# Fitting a helical minibinder to a DUF3368 surface

Exposed hydrophobic side chains need covering, but the backbone groups and charges beside them need polar partners if they are to give up their water. This site on a DUF3368 domain-containing protein from the Terrabacteria group poses both problems to a 92-residue minibinder. All structures and binding outcomes here are computed predictions, not measurements.

Target: MNSVVITDSTCLIGLERIGHLDLLPALFQEIIIPQVVQAEFGIYLPWLQVEKPSDLGMVGAIKILVDEGEAEAIALAYERGFQIILDDRQARSVAKNLGISMIGTVGVLVKAKQAGLISCLKLLLDELQVNGFYLTEALKVEALKLVGEG

Starting binder: DERREEFFRKLRAIQRLANEMIAAARREARERGLERYFDEEAWFRFFRRPFRLLYDLLLGEADEEETRALVAREAAQAERDFFAYLEERRRQ

Predicted starting complex, target first:
């Protein structure tokens, strides 16, 4: 099965700030973002595929609850049947109720550790926090336990 | 599949309510001489919190009595903040 993922600005910005943006093409064969996310991120990468959701009514309904980038990403994931990277609690709730398979940015780093792409998950989680990425201590502890660092 | 259809109905109801509230806000803005400064994207920003609370209430994930009162309070505050924002845009 081809591993395709849709992501929003939060994951892109977080990984860029810790210098590990290249983990995405190392873990996934295709990385898709909505056009509004590309505009927010502002960095053009050859492995980022830009797409637009076709169901604008769904986008409109979702954006009442979450920002536009998240709304477009969720609508696109739903119509294409792809998994999504989301971190905001409300955005994850909407995606869950739509039956969309999802992981968070921390989950991406866990996958990277399990794949041998990084040597110390704790260091990267600490760097995310220092760079303004919100994550709970409970999530951090759980992630470290999954990879045998805690 | 039945749970997904129920979720869509709730999502559409939220959208309908928001559309009705935006329309009412435009009417009030017109009455106050603020229509030319109306900012629909700002409206979504101010109202996202009360709508997030309403969403939790409709999914049965929140204490009904406490959350219902909070939704009403946050919506009233969002309306006040939104019109204060429109007044600020007029001054600029």
């Amino acid at each position: 099965m081809n591993s395709v993922v849709i992501t929003d600005s939060t994951c892109l910005i977080g990984l860029e700030r810790i210098g590990h943006l290249d983990l995405l093409p190392a873990l996934f064969q295709e990385i898709i973002i909505p056009q509004v996310v590309q505009a927010e991120f502002g960095i053009y990468l050859p492995w980022l595929q830009v797409e637009k959701p076709s169901d604008l009514g769904m986008v409109g309904a979702i954006k009442i609850l979450v920002d536009e980038g998240e709304a477009e990403a969720i609508a696109l994931a739903y119509e294409r049947g792809f998994q999504i990277i989301l971190d905001d609690r409300q955005a994850r709730s909407v995606a869950k109720n739509l039956g969309i398979s999802m992981i968070g940015t921390v989950g991406v780093l866990v996958k990277a550790k399990q794949a041998g792409l990084i040597s110390c998950l704790k260091l990267l989680l600490d760097e995310l926090q220092v760079n303004g990425f919100y994550l709970t201590e409970a999530l951090k502890v759980e992630a470290l336990k999954l990879v045998g660092e805690g | 599949d039945e749970r997904r259809e129920e979720f869509f109905r709730k999502l559409r109801a939220i959208q309908r309510l928001a559309n009705e509230m935006i329309a009412a806000a435009r009417r009030e803005a017109r009455e106050r001489g603020l229509e030319r400064y109306f900012d629909e994207e700002a409206w979504f920003r101010f109202f996202r919190r009360p709508f997030r609370l309403l969403y939790d209430l409709l999914l049965g994930e929140a204490d009904e009595e406490e959350t219902r009162a909070l939704v009403a309070r946050e919506a009233a505050q969002a309306e006040r903040d939104f019109f204060a924002y429109l007044e600020e845009r007029r001054r600029q």

Two binder helices meet the target, mainly along its G57 to E68 and D88 to G99 stretches. Every substitution is in the binder, and each mutant is built on the working design, the best so far.

## The contact faces of the two helices

R4P/Y55D against the starting design gives the predicted advantage to the start. Binder Y55 lies against target L65, Q90 and V94 and hydrogen-bonds to S93 and N97, while aspartate keeps only L65. A charge beside that leucine may be costly, as may proline in the first helix, where R4 only grazes the target.

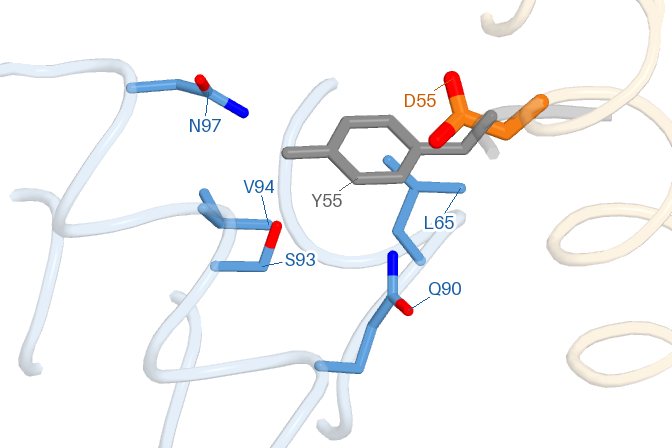
Y55D near target L65, S93, V94 and N97, with the old side chain gray, the new orange and target residues blue. The close-ups each come from a single predicted structure, whose polar contacts are dashed; the text follows the consensus of the predictions, so the two can differ.

With F7L/E41I, predicted binding decreases sharply. Binder F7 covers target V94, N97 and L98, and binder E41 forms a salt bridge with target K63. The mutant cannot be placed reliably, and either substitution could be responsible.

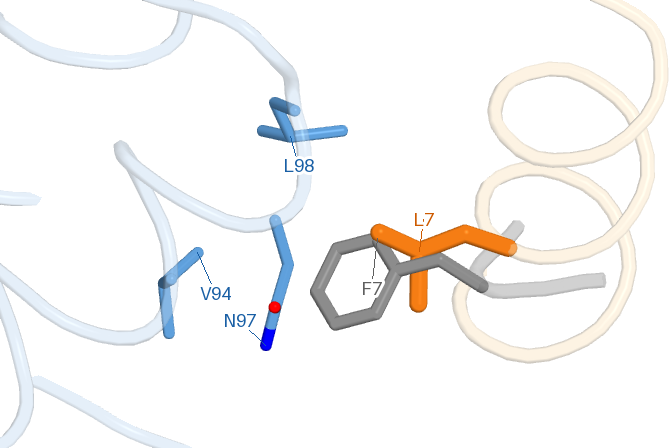
F7L beside target V94, N97 and L98.

As a result of R4N/Q15N/R48H, much of the expected affinity is lost. Binder Q15 rests on target A61, while binder R48 hydrogen-bonds to the target backbone at K63 and V66. The shorter replacements may not reach these partners, but no dependable complex emerges to check.

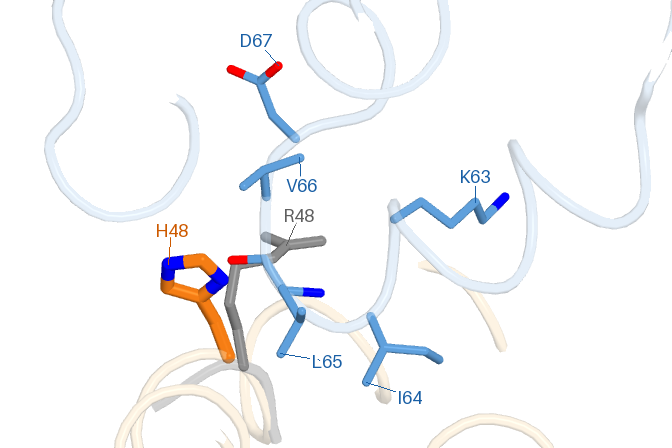
R48H overlaid on the earlier pose, along target K63 to D67.

Against R4K/E41L/Y55H, the working design holds a large predicted advantage. Leucine cannot form a salt bridge with target K63, and histidine lacks tyrosine's reach toward target S93 and N97. With the mutant's position uncertain, the cause remains open.

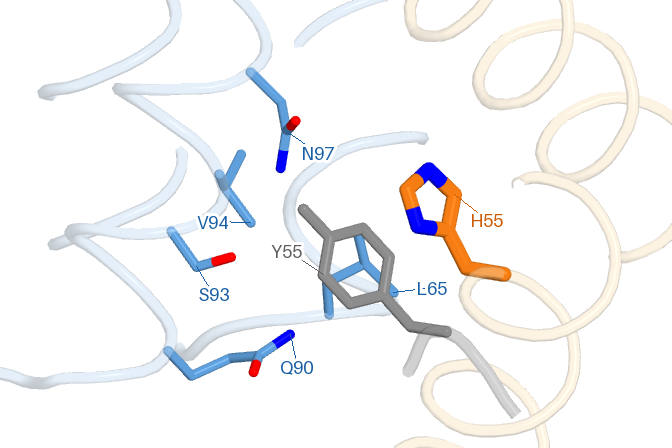
Y55H among target L65, Q90, S93, V94 and N97.

## The target backbone around L65

F7L/E41Q/R48L brings a steep decrease in computed binding and no trustworthy complex. It removes an aromatic ring, a negative charge and arginine's hydrogen-bond donors together, and any of these losses could contribute.

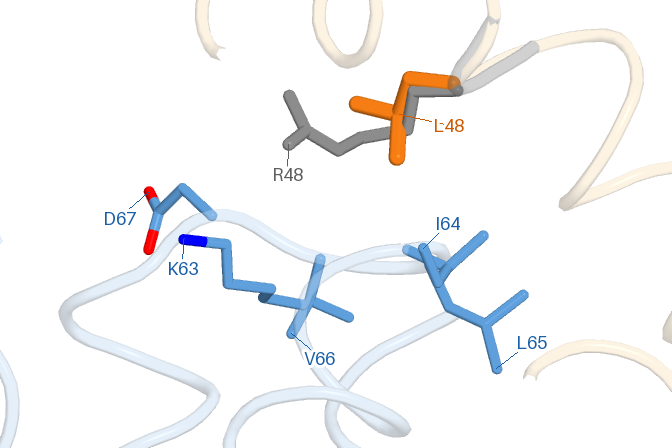
R48L superimposed on the earlier pose, beside target K63 to D67.

Through R48Y alone, a great deal of predicted affinity is lost, along with any well-defined binding position. Arginine's flexible chain ends in a group that can donate hydrogen bonds to several backbone carbonyls, here those of target K63 and V66. A rigid ring with one hydroxyl probably cannot stand in for it.

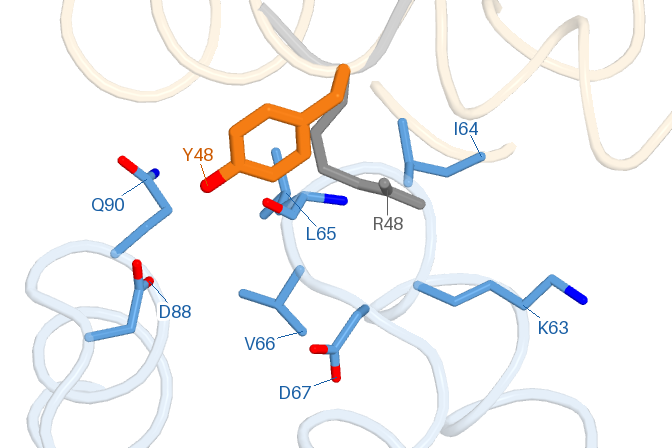
R48Y laid onto the earlier pose, near target K63 to D67, D88 and Q90.

## Around target L98 and Q90

F7Y versus the working design gives the predicted advantage to the mutant, which is carried forward. The ring still lies against target N97 and L98 but leaves V94. No hydrogen bond to the target appears for the new hydroxyl, so the contacts do not explain the gain.

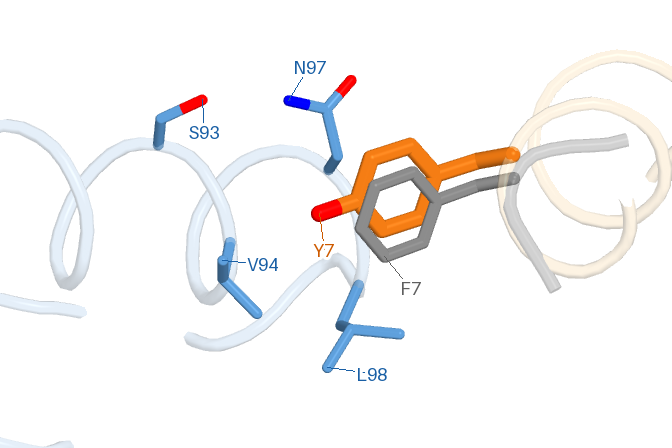
F7Y beside target S93, V94, N97 and L98.

With F8L/F44A, modelled binding increases, and both substitutions join the working design. Binder F8 touches target M58, Y78 and L98, whereas leucine keeps only L98, and alanine gives up F44's contact with target K63 and I64. Elsewhere, binder I14 replaces W43 against target I64, and binder R48 gains a salt bridge to target D67. Less bulk may let the helices settle differently, though neither substitution can be credited alone.

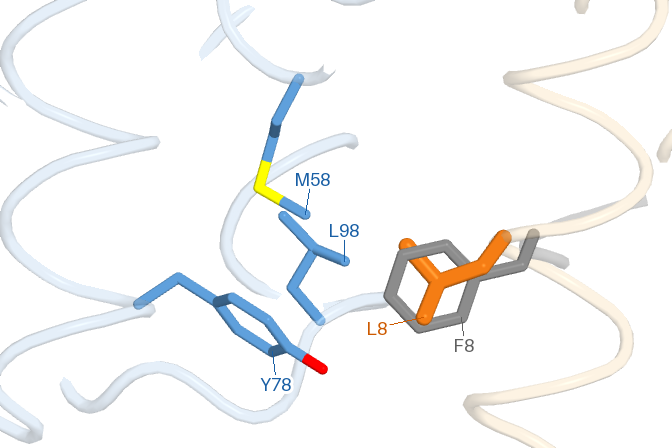
F8L near target M58, Y78 and L98.

Y7A/R12K/R52K results in a loss of predicted affinity. Alanine gives up target L98, while binder position 12 stays peripheral. Binder R52 hydrogen-bonds to the target's L65 backbone and pairs with its D88; lysine instead bonds to target S93 and lies against Q90 and V94. Keeping the charge does not keep the partners.

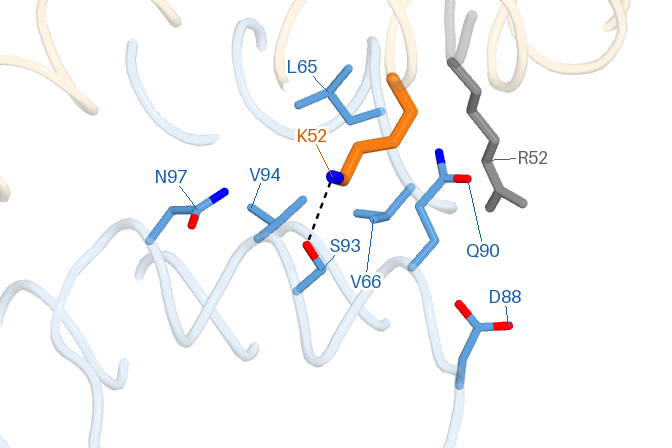
R52K among target L65, D88, Q90, S93 and V94.

Compared with R4F/L8I/R48G, the working design is far ahead in predicted binding. Its R4 now rests on target Y78 and L98 and hydrogen-bonds to the latter's backbone, and its L8 also meets target L98. The mutant has no reliable placement, and deleting the side chain of binder R48 is a plausible contributor.

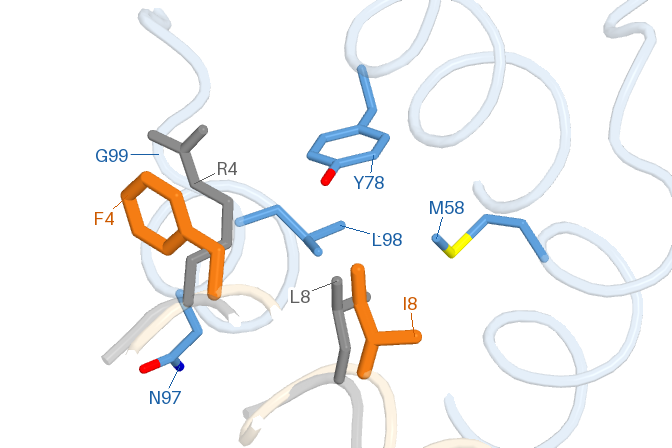
R4F and L8I near target M58, Y78 and L98.

For R4E/Y7L/R52L, computed binding drops steeply, leaving the new contacts unknown. Glutamate cannot donate binder R4's hydrogen bond to target L98, and leucine cannot reproduce binder R52's salt bridge to target D88. The missing ring at position 7 may matter too.

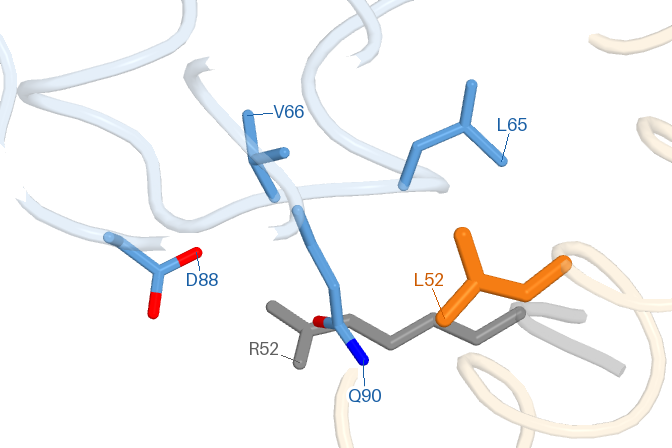
R52L beside target L65, V66, D88 and Q90.

## The target helix from G57 to L65

Following Q15L/R48F/Y55L, much predicted affinity is lost. Binder L15 trades a backbone hydrogen bond at target G57 for contact with G60 and I64. Binder F48 still covers target L65 and V66 but loses the polar links to K63 and D67, and binder L55 merely brushes target L65. Hydrophobic contact seems a poor replacement for these polar interactions taken together.

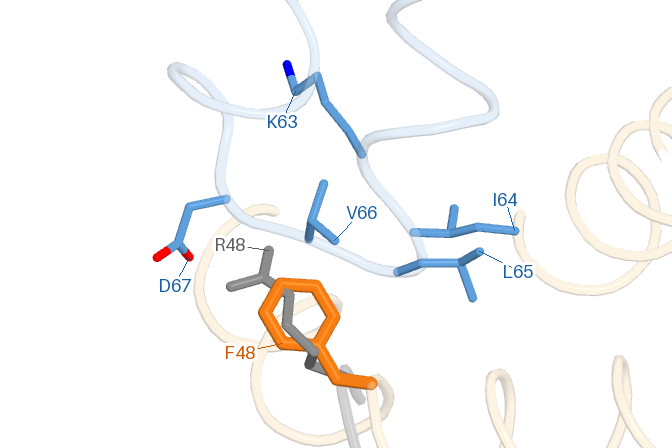
R48F along target K63 to D67.

D1S/Y7F/Q15Y has the predicted advantage over the working design and replaces it. Binder position 1 makes no lasting contact either way, and the restored F7 regains target V94. Binder Y15 gives up glutamine's hydrogen bond and lies across target G57, G60 and A61. Such small residues leave a shallow surface that plausibly suits a flat ring, although this mutant does not isolate the effect.

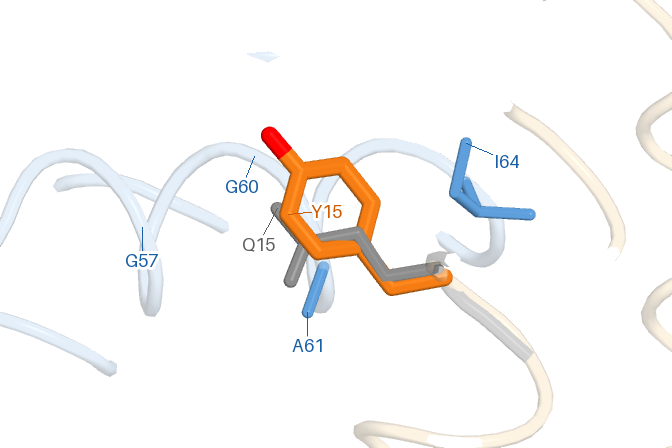
Q15Y beside target G57, G60, A61 and I64.

L8V/Y15I produces a large decrease in expected binding. Valine keeps target M58 but loses L98, and isoleucine keeps target G60 and A61 but loses G57. Binder R52 also loses its salt bridge to target D88. Both replacements are smaller and beta-branched, which may cost reach and helix stability.

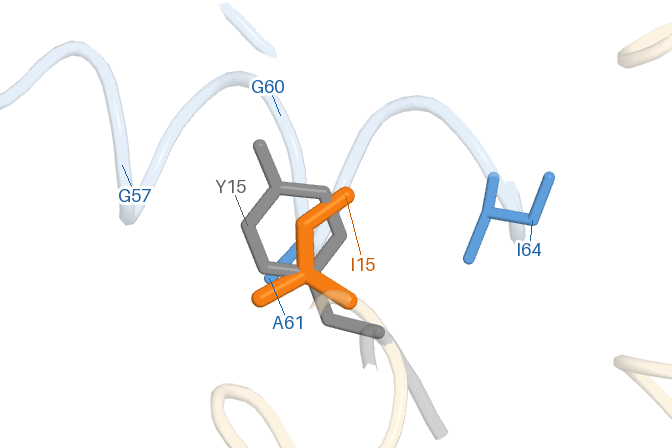
Y15I near target G57, G60, A61 and I64.

## Across the site, from target L65 to L98

As a result of R4M/F7Y/R48I, predicted affinity falls greatly, and no credible complex emerges. F7Y is favorable on its own in the starting design, so suspicion falls on replacing the arginines, which hydrogen-bond to the target backbone at L98, K63 and I64.

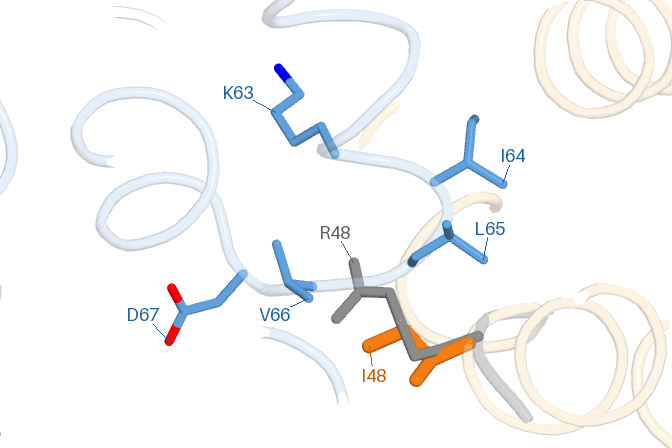
R48I overlaid on the earlier pose, next to target K63 to D67.

Set against R4I/F7V/L11M, the working design keeps a wide predicted lead. Binder I4 touches target L98 without arginine's hydrogen bond, and binder V7 retains only target N97. Binder M11 extends from target A61 to I62 and L98, but this apparently cannot offset the losses, which include binder R52's salt bridge.

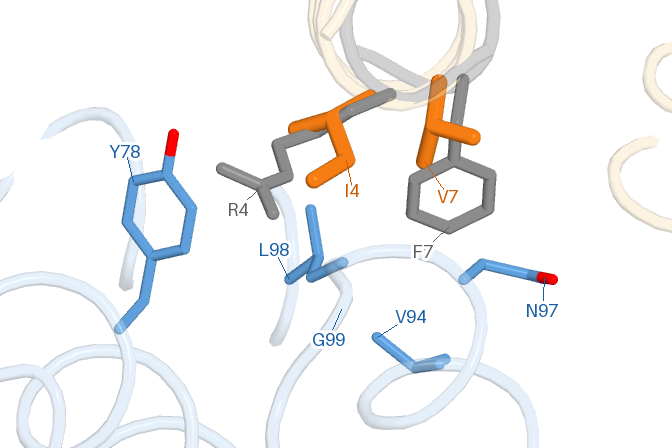
R4I and F7V near target Y78, V94, N97 and L98.

With Y55M, predicted binding is about unchanged, and the working design keeps tyrosine. Methionine holds on to target L65 but gives up Q90, S93 and V94, hydrogen bonds included. Binder L11 and I14 gain contact with target L65, which may compensate.

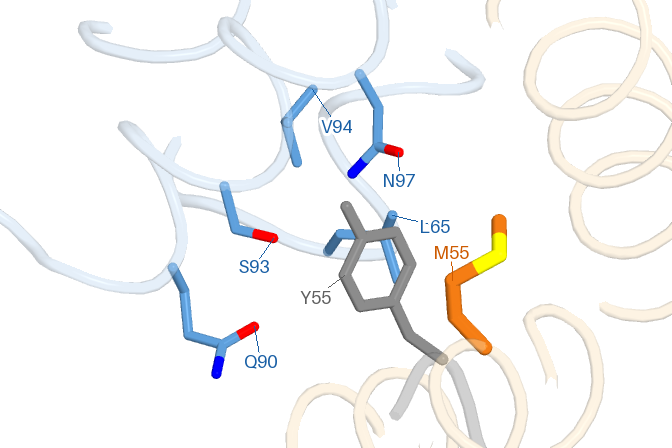
Y55M among target L65, Q90, S93, V94 and N97.

## The whole interface

The best design carries D1S/F8L/Q15Y/F44A relative to the start. Its interface is confidently modelled, and its predicted binding is far better than the starting binder's.

Final binder: SERREEFLRKLRAIYRLANEMIAAARREARERGLERYFDEEAWARFFRRPFRLLYDLLLGEADEEETRALVAREAAQAERDFFAYLEERRRQ

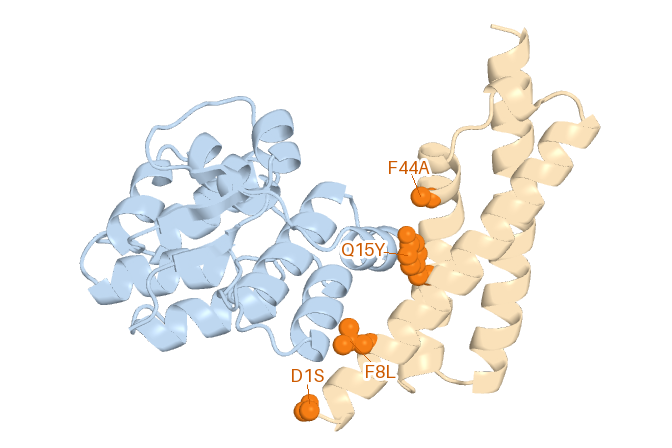
The final complex, with the target pale blue, the binder pale orange and side chains that differ from the start as orange spheres.

The predictions most clearly favor arginine at binder position 48, hydrogen-bonding to the backbone of target K63 and I64. Every mutant replacing it fares far worse, although only R48Y tests it alone. They also favor binder R52 reaching target L65 and D88, and binder R4 at the target's L98 backbone, on evidence from combined substitutions.

For packing, the predictions favor an aromatic ring at binder position 7 against target N97 and L98, and tyrosine at 15 over target G57, G60 and A61. Leucine at 8 and alanine at 44 are favored as a pair. Binder I14, A18 and F51 cover target I64 but are never varied, while position 55 accepts tyrosine or methionine against target L65.

The predictions argue against swapping the backbone-binding arginines for shorter or hydrophobic residues, and against combinations that put small aliphatic side chains at binder positions 7 and 15 or beta-branched ones at 8.